# Designing a minibinder against the bacterial ribonuclease P protein

Target, the protein component of ribonuclease P: MHRSHRLRKNEEFQKVFQKGKSAANKQFVIYTLENQGQATFRIGISASKKIGNAVTRNKVKRLLKEAIAAIEDRIKPHLDIIVIVRPGVEEMPLASIQGSLMHALKRAKAIKAVEIHNEKRG

Starting binder, 87 residues: SIKEMKRLMKKGEKYLKKLKGKPKYDEKKKLLKKAKKYLKKGDKEKVVHYLSKIMGIIQMQVIKGEASNTALDKFETLVDLLIEQMQ

Here is the predicted structure of the unmutated complex.
Amino acid sequence: MHRSHRLRKNEEFQKVFQKGKSAANKQFVIYTLENQGQATFRIGISASKKIGNAVTRNKVKRLLKEAIAAIEDRIKPHLDIIVIVRPGVEEMPLASIQGSLMHALKRAKAIKAVEIHNEKRG
Amino acid sequence: SIKEMKRLMKKGEKYLKKLKGKPKYDEKKKLLKKAKKYLKKGDKEKVVHYLSKIMGIIQMQVIKGEASNTALDKFETLVDLLIEQMQ
């Protein structure tokens, strides 16, 4: 996940938690806040100590950054997003984590509608 | 269930009281009172709204590296369980 897509300032995290909408599934709680001042999306990941030790939490965060990078073209612009990792994710394979993350982001209305593009080249 | 929700709410209030004098106590107390009010009215959307705000405060404390303690950890667990019960 590119650094330009990361939430950085504590004030920005606080705004999303205070003013944002939330959605959840079994693995994640997603907070979203519209931010017209941002041309793209920004995303932050929080894993509580209930997930495990620091090694486990960092592994989960790394897998989530991989999953986000794989779908970043699908994520709506002008959104600040926080992903809260719930207990149980640390025992899941990457494919299951990625599928659940996509599902949670869709419930949070953070995923673009299915688009049919004629462009074949990136 | 409603009975389990009320029991968890009582436990949440108990652990919240142990946070008196700790950062963000007054904000958490106000939000929990609102969540409790709407739980009694049966307004699940409002209950989740105010519990999510509490969870956001707790997660912000974690992000800032503020010291955790047993009472805060148990309070977080109860708030998370309450949100889960509304799903």

The binder meets the target with two helices. On helix 3, Q59, M60 and I63 cover a hydrophobic patch formed by target F13, F17 and I84. On helix 4, acidic side chains face target K50 and R86.

All structures and effects here are computed rather than measured, with each outcome drawn from a comparison of predicted interfaces.

## D to Q at position 80

The first candidate changes D to Q at position 80 and is predicted to bind far better. The aspartate's salt bridge with target R86 gives way to glutamine packing against target V29 and R86. Binder E84 and Q87 also gain contacts, suggesting that the longer, neutral side chain seats helix 4 better. This becomes the running best.

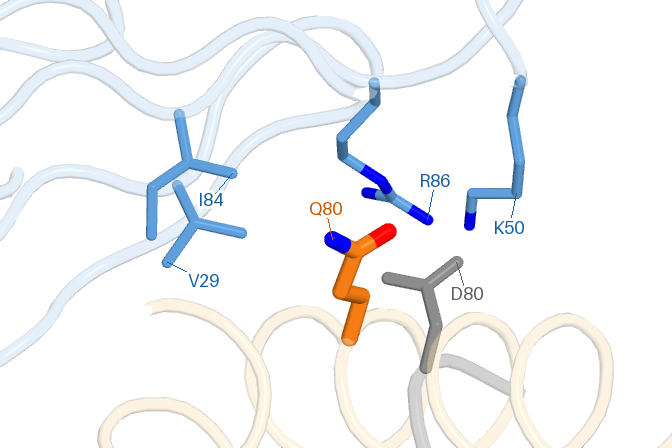
D to Q at position 80, with the old side chain gray, the new one orange, and target V29, K50, I84 and R86 blue. Each close-up shows one of several predicted models, with close polar atoms joined by dashes; the text follows the consensus of the predictions, so the two can differ.

## N to D at position 69, Q to D at position 80

With N to D at position 69 and Q to D at position 80, predicted affinity falls sharply. Loop position 69 has no lasting target contact either way. Restoring D80 recovers the salt bridge, but the contacts just gained disappear, making it the likelier cause.

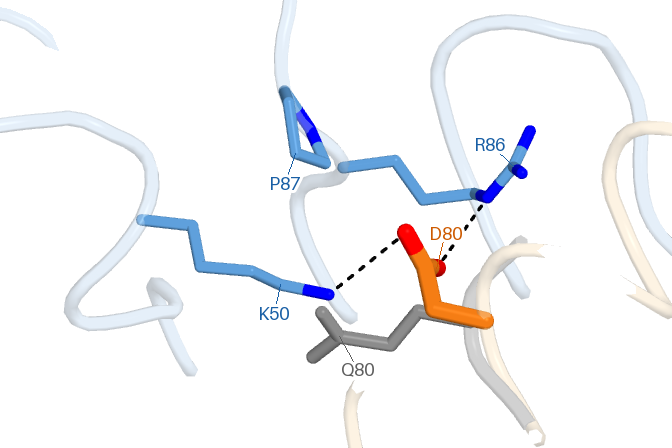
Q to D at position 80 near target K50 and R86, with the old binder overlaid on the new pose.

## M to V at position 55, T to V at position 77

Combining M to V at position 55 with T to V at position 77 is expected to give a stronger binder. V55 keeps methionine's contact with target Y31, and binder S52 now packs against that ring too. V77 rests against target K50, which threonine only grazes. Either could contribute, and both enter the running best.

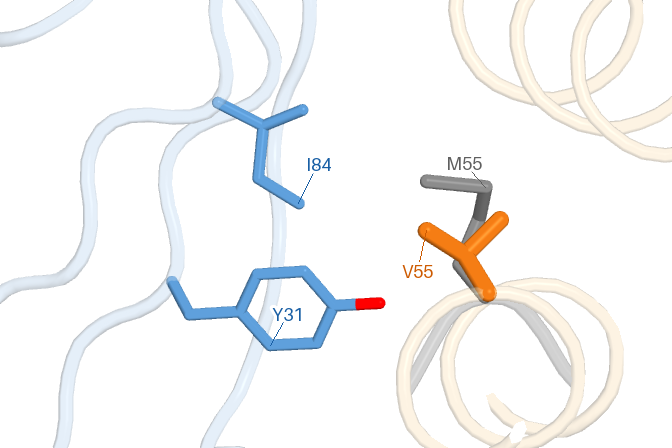
M to V at position 55 beside target Y31 and I84.

## L to H at position 82

Changing L to H at position 82 greatly lowers predicted affinity. Neither residue steadily touches the target, yet the binder shifts and its E76 loses a salt bridge to target K50. Leucine may support helix 4 within the binder in a way that polar histidine cannot.

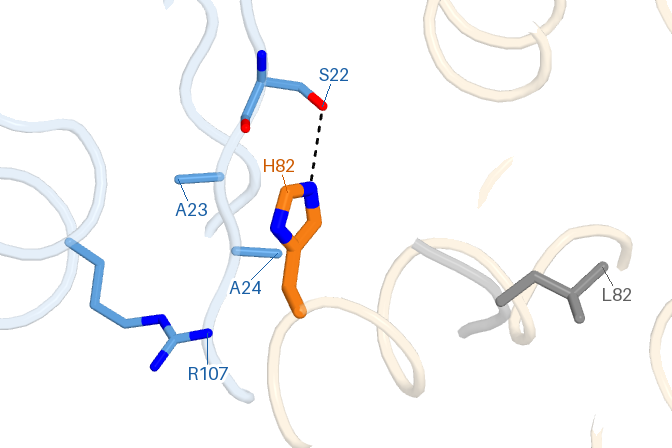
L to H at position 82 with target S22, A24 and R107, the old binder overlaid on the new pose.

## M to Q at position 86

A candidate with M to Q at position 86 is predicted to bind much worse. Methionine has no stable target partner, and glutamine merely brushes target R107. The pose moves: binder D73 gains a salt bridge to target K50, while binder E84 loses its bridge to target R86. The effect appears indirect.

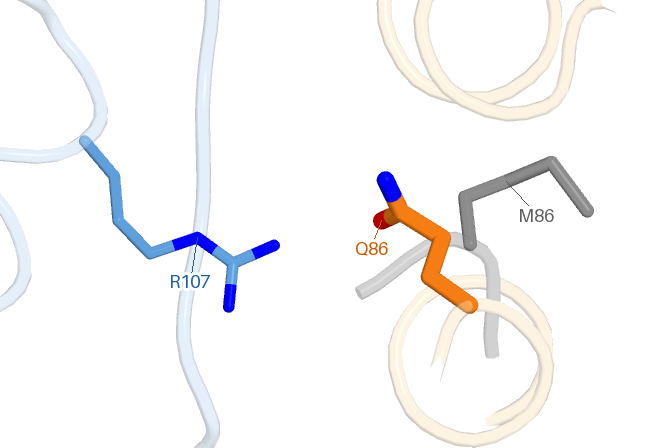
M to Q at position 86 near target R107, with the old binder overlaid on the new pose.

## L to H at position 82, I to V at position 83

Pairing L to H at position 82 with I to V at position 83 makes predicted binding far weaker. Binder I83 lightly touches target S22 and A24, but the variant cannot be placed reliably. Since H82 is costly alone, valine's share is unknown.

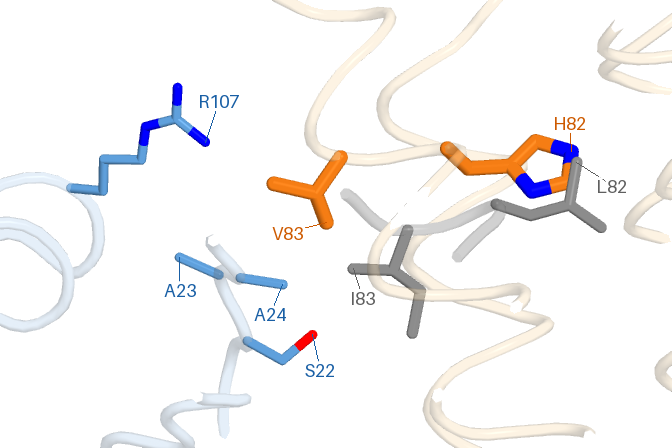
L to H at position 82 and I to V at position 83, overlaid on the earlier pose near target S22 and A24.

## V to M at position 55

Reverting V to M at position 55 causes a large fall in predicted affinity, isolating the value of this valine. Both residues pack against target Y31, so the contacts do not explain the gap. Compact valine may simply fit beside the ring better than long, flexible methionine.

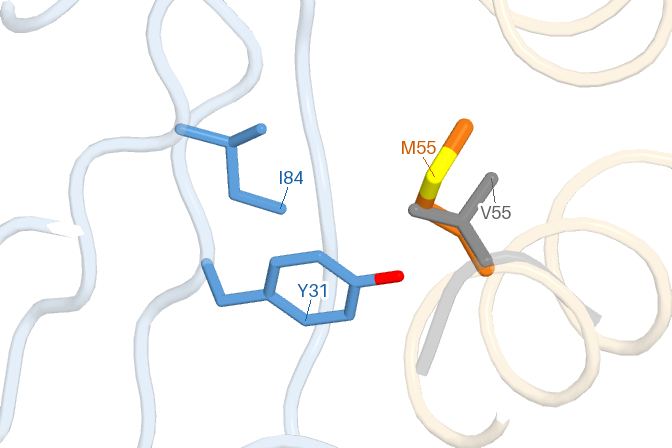
V to M at position 55 beside target Y31 and I84.

## G to P at position 56

Substituting G to P at position 56 is expected to yield a much weaker binder. Glycine's backbone hydrogen-bonds to target Y31, whereas the proline variant has no dependable pose. Proline adds bulk and lacks a backbone amide hydrogen, so it probably crowds the tyrosine or distorts helix 3.

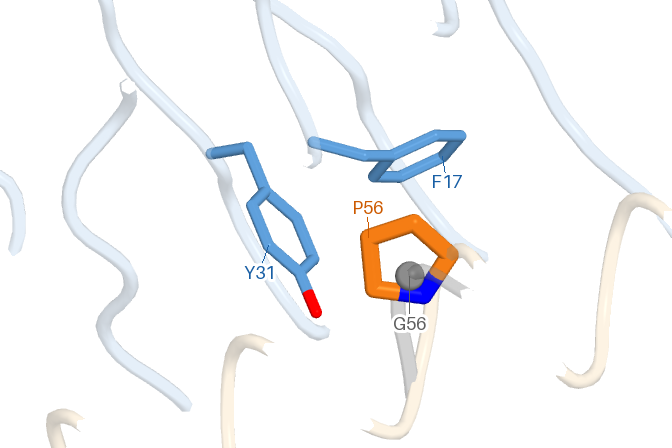
G to P at position 56, overlaid on the earlier pose near target F17 and Y31.

## V to M at position 55, L to H at position 82

Together, V to M at position 55 and L to H at position 82 sharply reduce predicted affinity. M55 still meets target Y31, and H82 finds no steady partner. Binder I63 gains contact with target F17, apparently too little to offset two individually unfavorable substitutions.

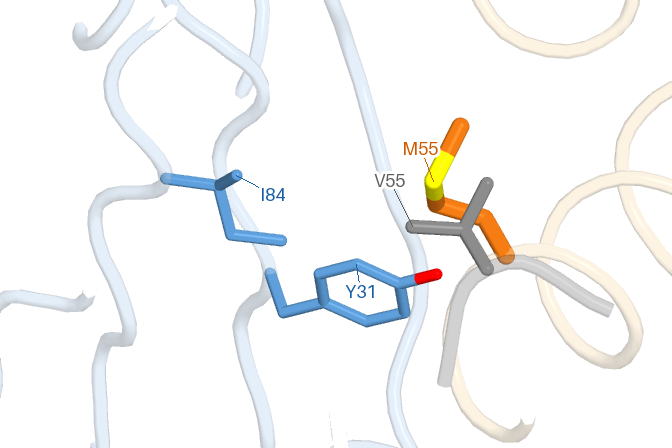
V to M at position 55 with target Y31 and I84.

## M to Q at position 86, Q to E at position 87

This candidate carries M to Q at position 86 and Q to E at position 87, and is predicted to bind far worse. Its placement is uncertain. The binder's terminal Q87 hydrogen-bonds to the backbone of target S22 and A24, and glutamate lacks its side-chain donor. However, Q86 alone could account for the loss.

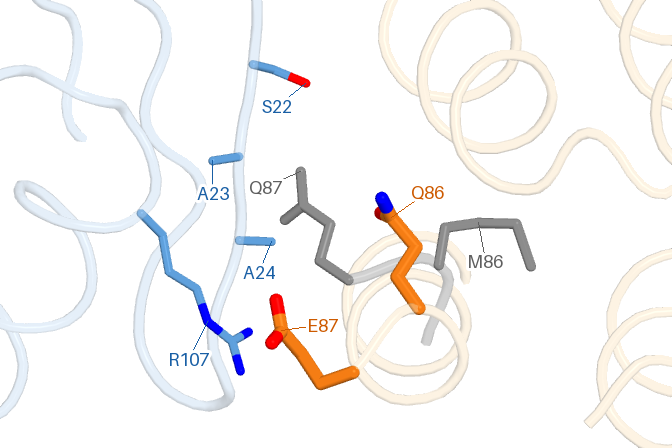
M to Q at position 86 and Q to E at position 87, overlaid on the earlier pose near target S22, A24 and R107.

## Q to E at position 59, L to H at position 82

Predicted affinity drops steeply with Q to E at position 59 and L to H at position 82. Q59 lies against target F17 and I84 and hydrogen-bonds to target S46. E59 instead forms a salt bridge with target K61 in a different pose, with H82 still unengaged. A charge may suit the hydrophobic patch poorly, though H82 confounds the comparison.

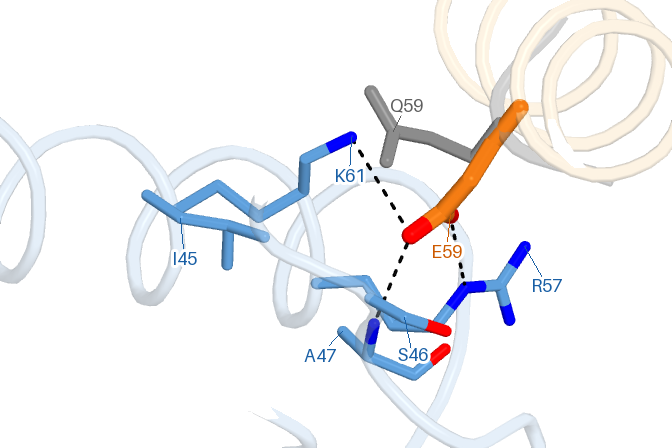
Q to E at position 59 near target S46 and K61, with the old binder overlaid on the new pose.

## M to T at position 60

With M to T at position 60, the design is expected to be a far weaker binder. Methionine spans target N10, F13, Q14 and F17, while threonine reaches only Q14. Although binder I63 picks up target F17, the short, polar replacement probably leaves the aromatic patch poorly covered.

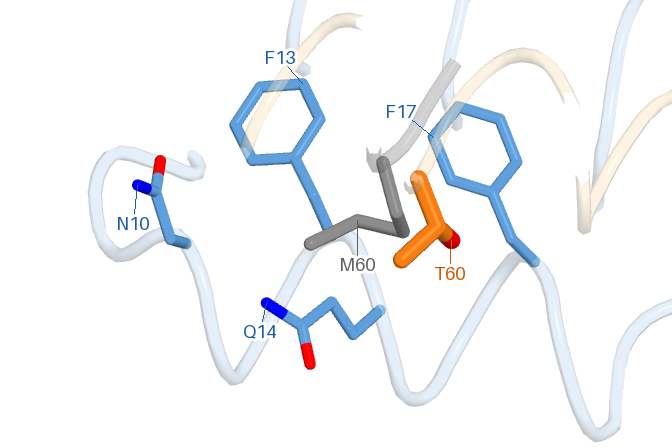
M to T at position 60 against target N10, F13, Q14 and F17.

## E to D at position 76

Shortening E to D at position 76 makes predicted binding much worse. Glutamate forms a salt bridge with target K50, and no trustworthy pose emerges with aspartate. The charge is unchanged, so reach, or aspartate's lower helix propensity, may be responsible.

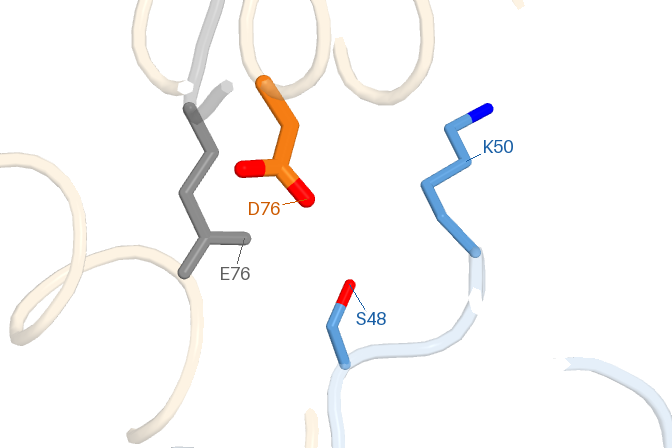
E to D at position 76 near target S48 and K50.

## E to A at position 84, Q to E at position 87

Introducing E to A at position 84 and Q to E at position 87 lowers predicted affinity greatly, leaving the pose unresolved. Binder E84 packs against target N25 and K26 and pairs with target R86. Alanine cannot form that salt bridge, and E87 may disrupt the terminal hydrogen bonds, but neither effect is isolated.

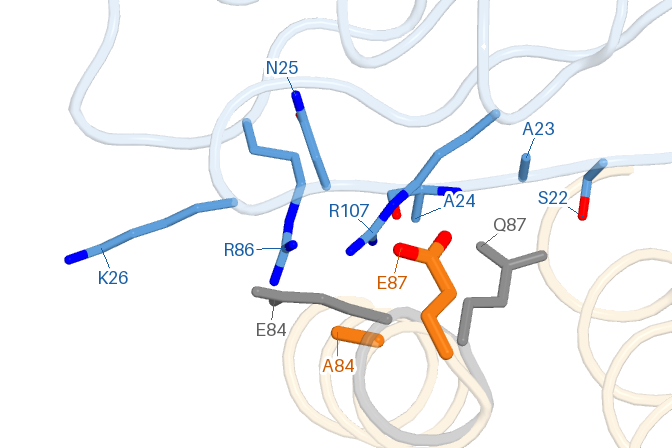
E to A at position 84 and Q to E at position 87, overlaid on the earlier pose near target S22, A24, N25, K26 and R86.

## D to W at position 73

The candidate with D to W at position 73 is predicted to bind much worse. Aspartate sits against positively charged target K50, while the tryptophan variant has no reliable placement. Added bulk, lost charge or both could explain this.

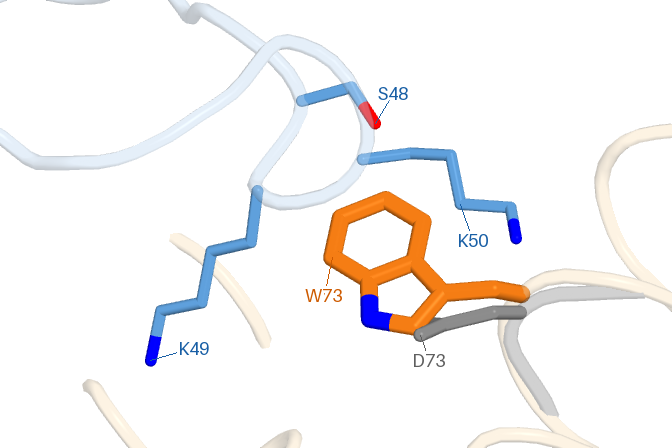
D to W at position 73 near target S48, K49 and K50.

## Q to M at position 59

On changing Q to M at position 59, predicted affinity falls steeply. Methionine preserves packing with target F17 and I84 but loses the hydrogen bond to target S46. Binder S52, E76 and Q80 each lose a contact too, suggesting that glutamine's polar tip helps align the whole interface.

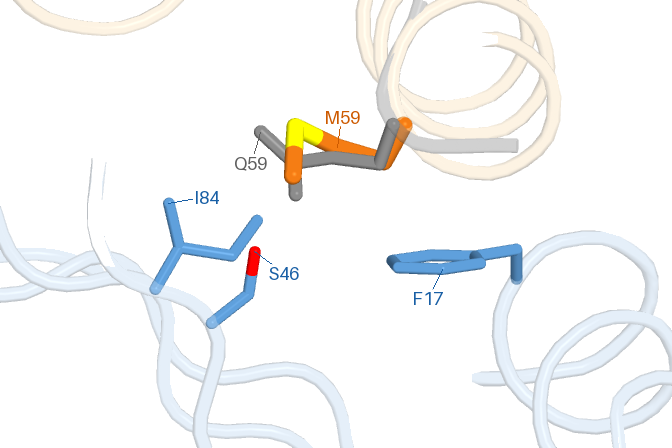
Q to M at position 59 among target F17, S46 and I84.

## V to T at position 77

Reverting V to T at position 77 leaves predicted affinity about the same. A hydrogen bond to target K50 replaces packing against it, apparently an even trade between similarly shaped residues. The running best keeps valine.

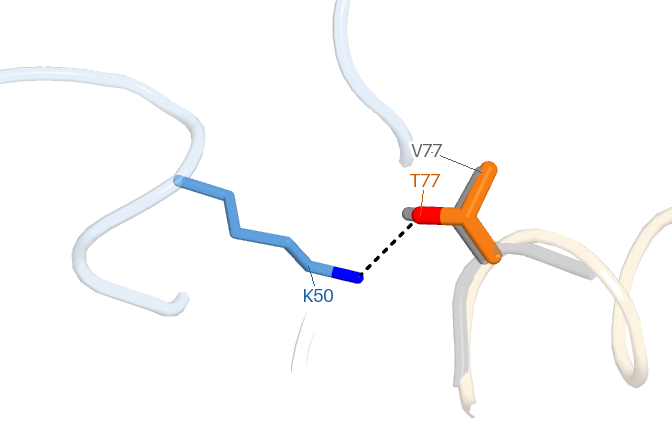
V to T at position 77 beside target K50.

## Q to E at position 59, Q to D at position 80

Combining Q to E at position 59 with Q to D at position 80 is expected to produce a much weaker binder, with no convincing pose. Acids replace the neutral amides facing target F17, S46 and I84 at one site and target V29 and R86 at the other. D80 is already disfavored, so the contribution of E59 remains uncertain.

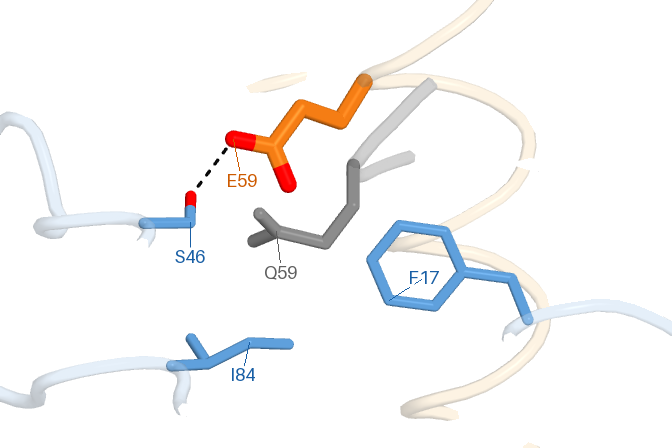
Q to E at position 59 with target F17, S46 and I84.

## The overall best design

Final sequence: SIKEMKRLMKKGEKYLKKLKGKPKYDEKKKLLKKAKKYLKKGDKEKVVHYLSKIVGIIQMQVIKGEASNTALDKFEVLVQLLIEQMQ

This design carries D to Q at position 80, M to V at position 55 and T to V at position 77. It is predicted to bind far better than the start, through a confidently modelled interface.

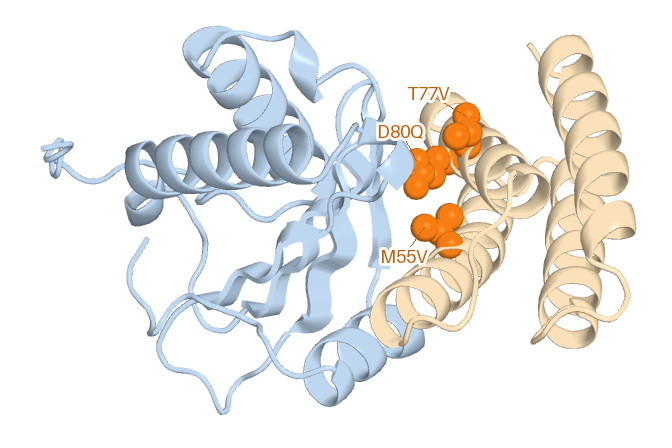
The final complex, with the target pale blue, the binder pale orange and the substituted side chains as orange spheres.

## What this target wants from a binder

On binder helix 3, the predictions favor small residues, V55 and G56, beside target Y31, and a long hydrophobic M60 across target F13 and F17. Binder position 59 does best with glutamine, which both packs and hydrogen-bonds to target S46.

Along helix 4, they favor binder D73 and E76 near target K50, with either valine or threonine at position 77. Near target R86, neutral Q80 is preferred to aspartate, while binder E84 supplies the salt bridge. The binder's Q87 adds hydrogen bonds to the target backbone, although neither it nor E84 is tested alone.

The predictions argue against methionine at binder position 55, proline at 56, tryptophan at 73 and shorter side chains at 60 or 76. They also favor retaining binder L82 and M86, whose polar replacements shift the modelled pose even though neither original residue steadily touches the target.